# Side-chain changes in a minibinder against a glutamate ABC transporter substrate-binding protein

The target was a glutamate ABC transporter substrate-binding protein from Streptomycetaceae.

Target sequence: MPTPGGAMPSGTAMARIVKRGRLIVGVDQNTYLFGYRNSDTGQLDGLDIDLVREISRALFGRPDRVQFKTVPSARRIEILQRGQVDLVAHSMTITCERMEQVLFSSDYLDSGQRVLVTDSSPVKTLADLAGQKVCTAQGTTSLTELRRARPAVRPVAVADWTDCLLQLQLGDVAAVSTTDNVLAGLSAQDPATRITGPRFTYEPHGIAVSKSTPELVRFVNGVLAHLRASGALRALHERWLGPYGNFYPPAPRYRD

Starting binder sequence: MTREEFREKLKKMYEERMSGLTEEQQKDLKYFFNLLMFLFDNGKSEEFLFDQGERYLKILEEEN

The two are predicted to dock like this:
Amino acid sequence: MPTPGGAMPSGTAMARIVKRGRLIVGVDQNTYLFGYRNSDTGQLDGLDIDLVREISRALFGRPDRVQFKTVPSARRIEILQRGQVDLVAHSMTITCERMEQVLFSSDYLDSGQRVLVTDSSPVKTLADLAGQKVCTAQGTTSLTELRRARPAVRPVAVADWTDCLLQLQLGDVAAVSTTDNVLAGLSAQDPATRITGPRFTYEPHGIAVSKSTPELVRFVNGVLAHLRASGALRALHERWLGPYGNFYPPAPRYRD
Amino acid sequence: MTREEFREKLKKMYEERMSGLTEEQQKDLKYFFNLLMFLFDNGKSEEFLFDQGERYLKILEEEN
């Protein structure tokens, strides 16, 4: 288990990070509740941001030794592979395909793809959207899944999730589709929307790390295990997601 | 433009026409205004955002 401010084994990524004096993390700034720019403070906030602060605490004994690098969803793997960041905390679904390119921590949130519509919409499931425009984000598993949908839908891919809300309220798209934790953040931004239909995928979220530093992903797993055991991980979920449903880690699948 | 200049320009666009909207529509407009501000803060162009705001206002007005 990591000890805050404790010595790191020589020759590890953790030792190099501590010597550098800061953790460098790829994050979102466009996903409300998870990784977003708080317009009142100008600072990044959200569940992913708070997780990064806990990793900083484990490395340095304090939460504020982080350099955040904001990155769109489509560039998450690229910036890690190019060595521009130490890790990525960006509501990122763990997949076998992605695991060929990067390492992932244990999941800190389990989610699944669903549909968000306006309150007035008659849509109940993805099948009701046959032939219609459905908004999602570039570089996501959600876009991949929409492209495979049967009956077919017409995906519209954007860079920023909140743009999907504009499109929805303007009638430019019939729905937004992504993981229900992200949809909960969108619904929090726009209470005239509702999440509908069952989860149609299983989407565990993890923190991504370069394959060149496997000891770093083991360190992150130790931090997550500590946060689970102390109740702190549950407290983070309650803080950010509690008003919007049951997103407890690990959430029992039978509750969905 | 600055964040405050953008906010005031949007506010002026809406305030002149808000009295013609129902209380529910005014609530919806407030949430849409907040979405535009969120996207401005994340680097969306002012021209795009003003256009979306005008489109939404027309939608609400046509509902009456």

All structures described here, and all gains, losses and neutral effects, were computed rather than measured.

## 1. L36P

The L36P design ranked far worse than the starting binder, which remained the parent. L36, in the binder's second helix, had rested against target L166, whereas the proline variant could not be placed reliably on the target. Proline lacks a backbone amide hydrogen and probably distorted this helix, which supplied much of the interface.

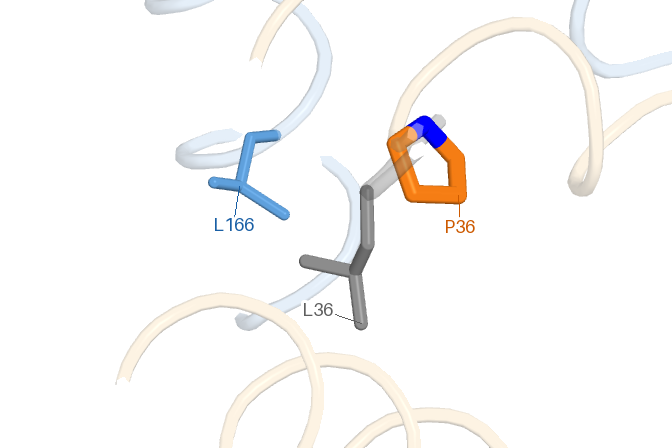
Binder change L36P beside target L166, with the old side chain in gray, the new one in orange and the target in blue. Here and below, any dashes link polar atoms that lie close in one sampled model; a bond that most other predictions lack is treated as absent in the text.

## 2. L39N+Q52K

Predicted binding was reduced by L39N+Q52K, and the pair was dropped. In helix 2, L39 had packed against target T162 and L166; asparagine hydrogen-bonded to T162 but no longer reached L166. In helix 3, lysine kept the contact of Q52 with target L170 and likewise lost L166. Uncovering this leucine may have cost more than the hydrogen bond returned, although the two changes were not tested separately.

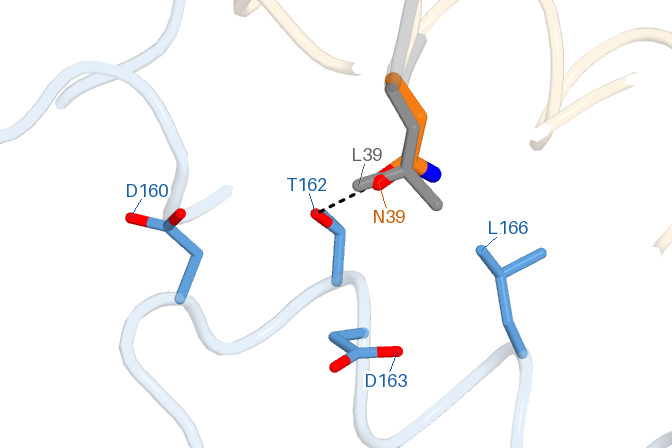
The L39N change with target D160, T162, D163 and L166.

## 3. I59K

The I59K design ranked better and became the parent. Both isoleucine and lysine lay against target L170 from helix 3, so the contacts did not explain the gain. Lysine may suit this site near the binder's C-terminus because its methylene groups can cover a leucine while its charged tip stays in water.

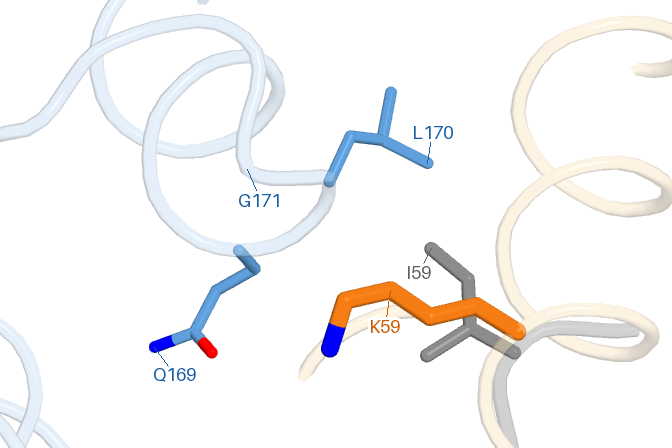
I59K shown with target Q169, L170 and G171.

## 4. F38E+R55H

The predicted effect of F38E+R55H was strongly negative, and the parent was kept. F38 in helix 2 had nestled against target N30, Y36 and T162, while R55 in helix 3 had contacted target L170 and formed a salt bridge with D172. The variant had no dependable binding mode. Placing a carboxylate where an aromatic ring had been packed was a plausible cause, but histidine may also have contributed.

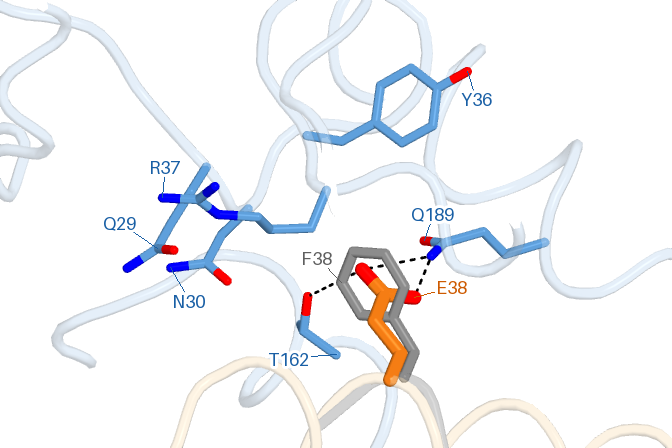
F38E among target residues including N30, Y36 and T162.

## 5. D28M+R55W

D28M+R55W was predicted to diminish binding sharply and was not retained. In the parent, D28 in helix 2 only grazed target A192, whereas R55 engaged target L170 and D172. After the changes, the position of the binder became uncertain. A bulky, uncharged indole may fit poorly at position 55, though an effect of methionine could not be excluded.

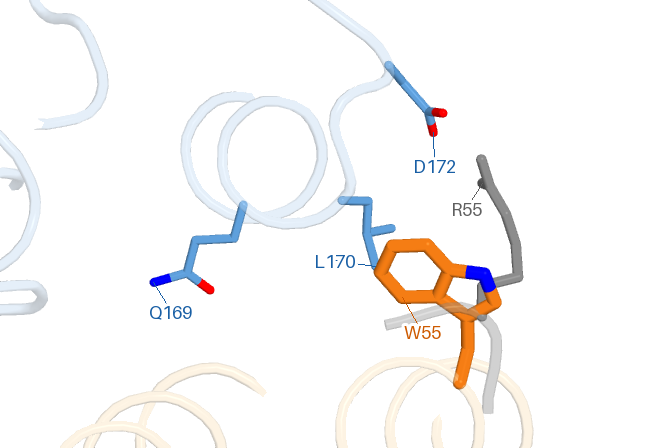
R55W alongside target Q169, L170 and D172.

## 6. F32N

With F32N the modelled interface improved, and this change joined I59K in the parent. The phenylalanine in helix 2 had contacted target L166, Q169 and L170; asparagine instead made a hydrogen bond to Q169. Nearby, binder Y31 gained contacts with target D190 and A192, and binder F48 reached target L166, while binder L35 and Q52 lost target Q189 and L170, respectively. The smaller amide probably offered Q169 a polar partner and let the binder settle differently.

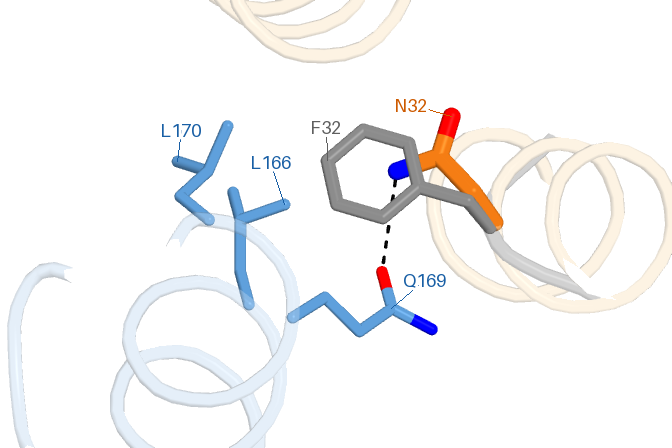
The F32N change facing target L166, Q169 and L170.

## 7. Y56F

Y56F left predicted binding essentially unchanged, and the parent kept its tyrosine. Either ring, projecting from helix 3, lay against target Q169 and L170, which suggested that the hydroxyl group added little.

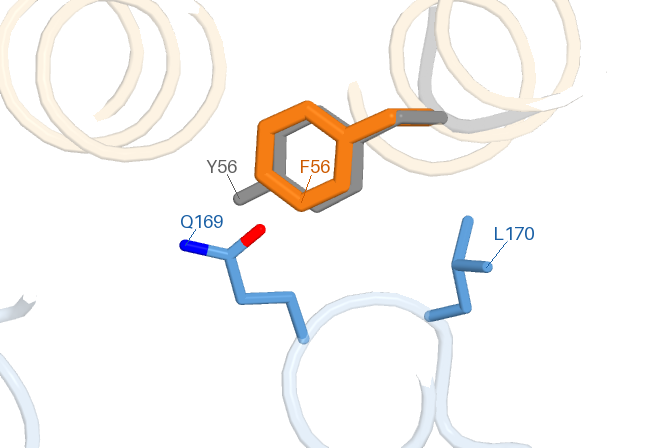
Y56F next to target Q169 and L170.

## 8. R55K

The R55K design ranked about level with the parent and was not adopted. Lysine lost the salt bridge that arginine had made with target D172 and only brushed target L170. That particular ion pair therefore appeared dispensable, at least while a flexible, positively charged side chain remained.

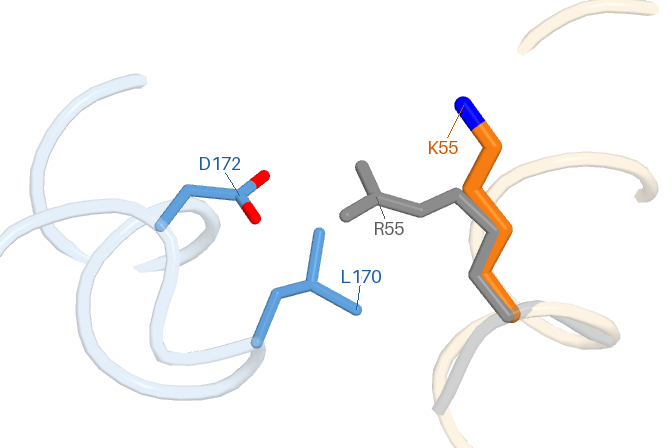
R55K with target L170 and D172.

## 9. N42R+K59M

The N42R+K59M design ranked worse, leaving the parent in place. At the end of helix 2, arginine kept the contact of N42 with target N30 and added a hydrogen bond to it, as well as a salt bridge to target D160. Binder D41 also gained a hydrogen bond to target S39, and methionine, like K59, touched target L170. These contacts did not account for the decline. A return to a hydrophobic residue at position 59 may have undone the benefit of I59K, but neither change was isolated.

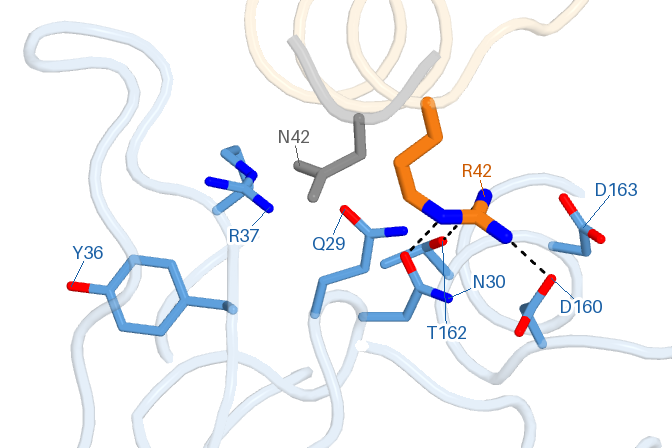
N42R with surrounding target residues, including Q29, N30 and D160.

## 10. R55G

R55G reduced predicted binding and was set aside. Glycine gave up the salt bridge to target D172 and most of the contact with target L170, while binder R3 gained a hydrogen bond to target S39. Lysine had lost the same contacts without penalty, so the likelier causes were the missing positive charge or the tendency of glycine to destabilize a helix.

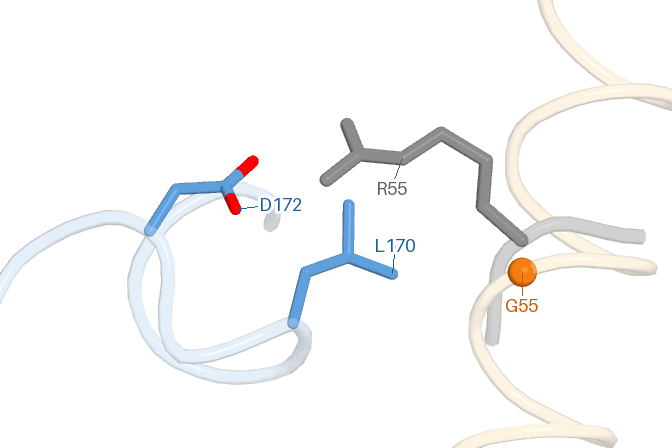
The R55G change near target L170 and D172.

## 11. Y31A+Q52W

The modelled interface deteriorated severely with Y31A+Q52W, and neither change was carried forward. Y31 in helix 2 had spanned the target loop residues D190, P191 and A192, of which alanine reached only D190. Tryptophan extended the contact of position 52 from target L166 to Q167 and L170. In addition, binder D41 hydrogen-bonded to target S39 and binder N42 met target Q29. Loss of the ring at position 31 may have outweighed these additions, although the bulk of tryptophan could itself have been unfavorable.

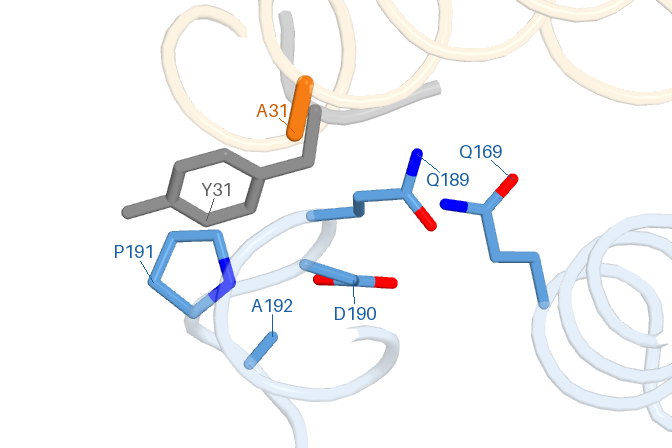
Y31A opposite target residues including D190, P191 and A192.

## 12. N32S

For N32S the predicted effect was negative, so asparagine stayed. Serine lost the hydrogen bond to target Q169 and scarcely reached that residue. Binder L36 and L39 also parted from target L166 and T162, respectively, although binder D41 bonded to target S39. Serine was probably too short, implying that the advantage of asparagine over phenylalanine involved reach and hydrogen bonding as well as smaller size.

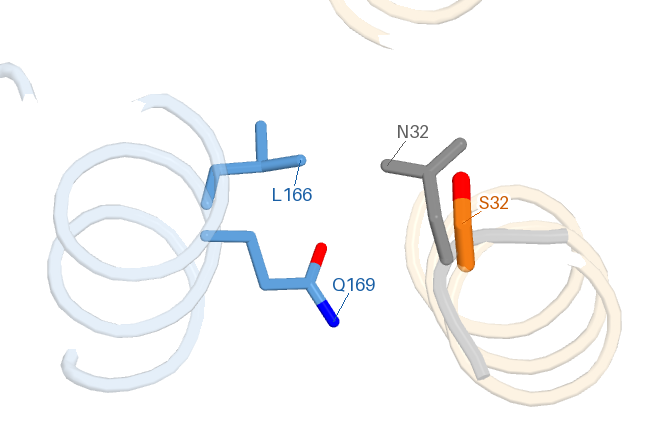
N32S shown with target L166 and Q169.

## 13. Y31L

The Y31L design ranked worse than the parent and was discarded. Leucine preserved the contacts of tyrosine with target D190 and P191 but not with A192. Aromatic rings often stack favorably on proline, and a branched aliphatic side chain probably covered this loop less well.

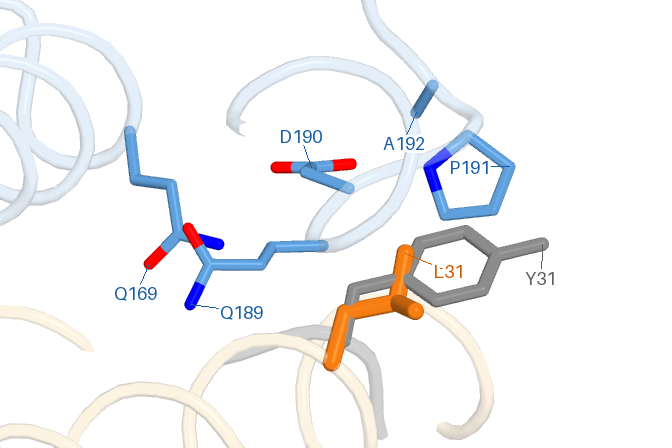
Y31L with target Q169, Q189, D190, P191 and A192.

## 14. D28R+L39K

D28R+L39K was predicted to boost binding, and both changes entered the parent. Arginine at position 28, like aspartate, made only glancing contact with target A192. Lysine kept the packing of L39 against target T162 and L166 while adding a hydrogen bond to T162 and a salt bridge to target D163. Elsewhere, binder D41 hydrogen-bonded to target S39, and binder N42 and K59 gained contacts with target Q29 and Q169, respectively.

Unlike the asparagine tried at position 39, lysine was apparently long enough to make polar contacts while still covering L166. This made L39K the more plausible contributor, but its effect was not separated from that of D28R.

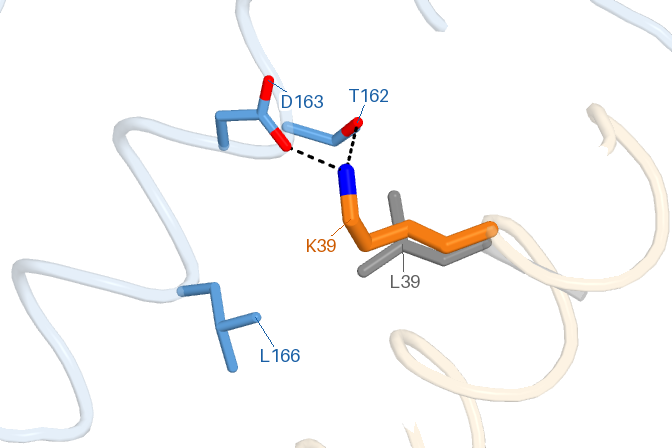
The L39K change beside target T162, D163 and L166.

## 15. Y31F

The predicted effect of Y31F was neutral, and the parent was retained. Phenylalanine covered target D190, P191 and A192 as tyrosine had. Together with the leucine and alanine variants, this pointed to the aromatic ring as the useful part of the side chain.

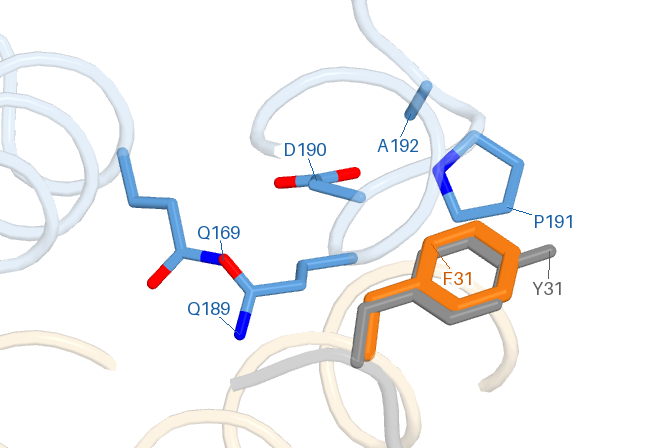
Y31F near target residues including D190, P191 and A192.

## 16. Q52S

With Q52S, predicted binding was about the same, and glutamine was kept. Both side chains touched target L166, so a small polar residue seemed sufficient at this helix 3 position.

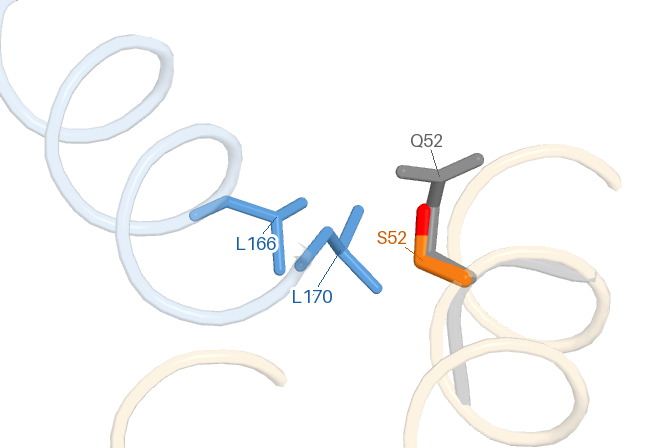
Q52S alongside target L166 and L170.

## Final design and predicted preferences of the target

The best design was that of section 14, carrying D28R+F32N+L39K+I59K. It ranked far better than the starting binder, and its interface was predicted with confidence.

Final binder sequence: MTREEFREKLKKMYEERMSGLTEEQQKRLKYNFNLLMFKFDNGKSEEFLFDQGERYLKKLEEEN

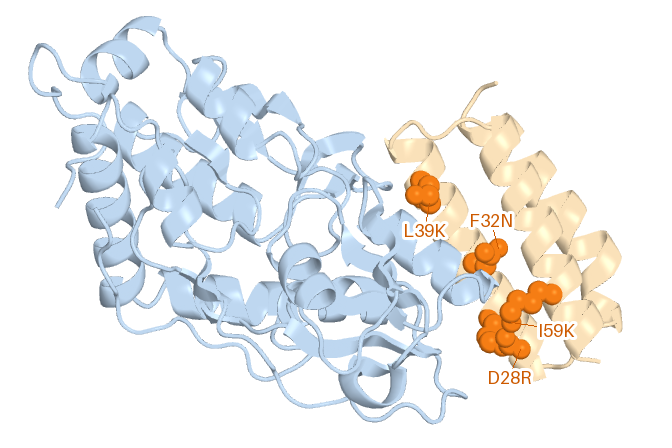
The whole final complex, with the target in pale blue, the binder in pale orange and the side chains that differ from the start as orange spheres.

The predictions favored a binder that covered target L166 and L170 while pairing with the polar residues around them. On binder helix 2, this meant tyrosine or phenylalanine at position 31 against the target P191 loop, and asparagine at 32 to bond with target Q169. Lysine at 39, tested only together with R28, reached target T162, D163 and L166. Binder L35, L36 and F38 supplied hydrophobic packing, and K44 in the following loop also paired with target D163, although L35 and K44 were never varied.

On binder helix 3, the predictions favored arginine or lysine at 55 and lysine at 59, and accepted tyrosine or phenylalanine at 56 and glutamine or serine at 52. They disfavored proline at 36, glycine at 55, leucine at 31 and serine at 32. Alanine at 31, glutamate at 38 and histidine or tryptophan at 55 also appeared best avoided, on the weaker evidence of paired changes. Additional contacts alone did not reliably improve predicted binding.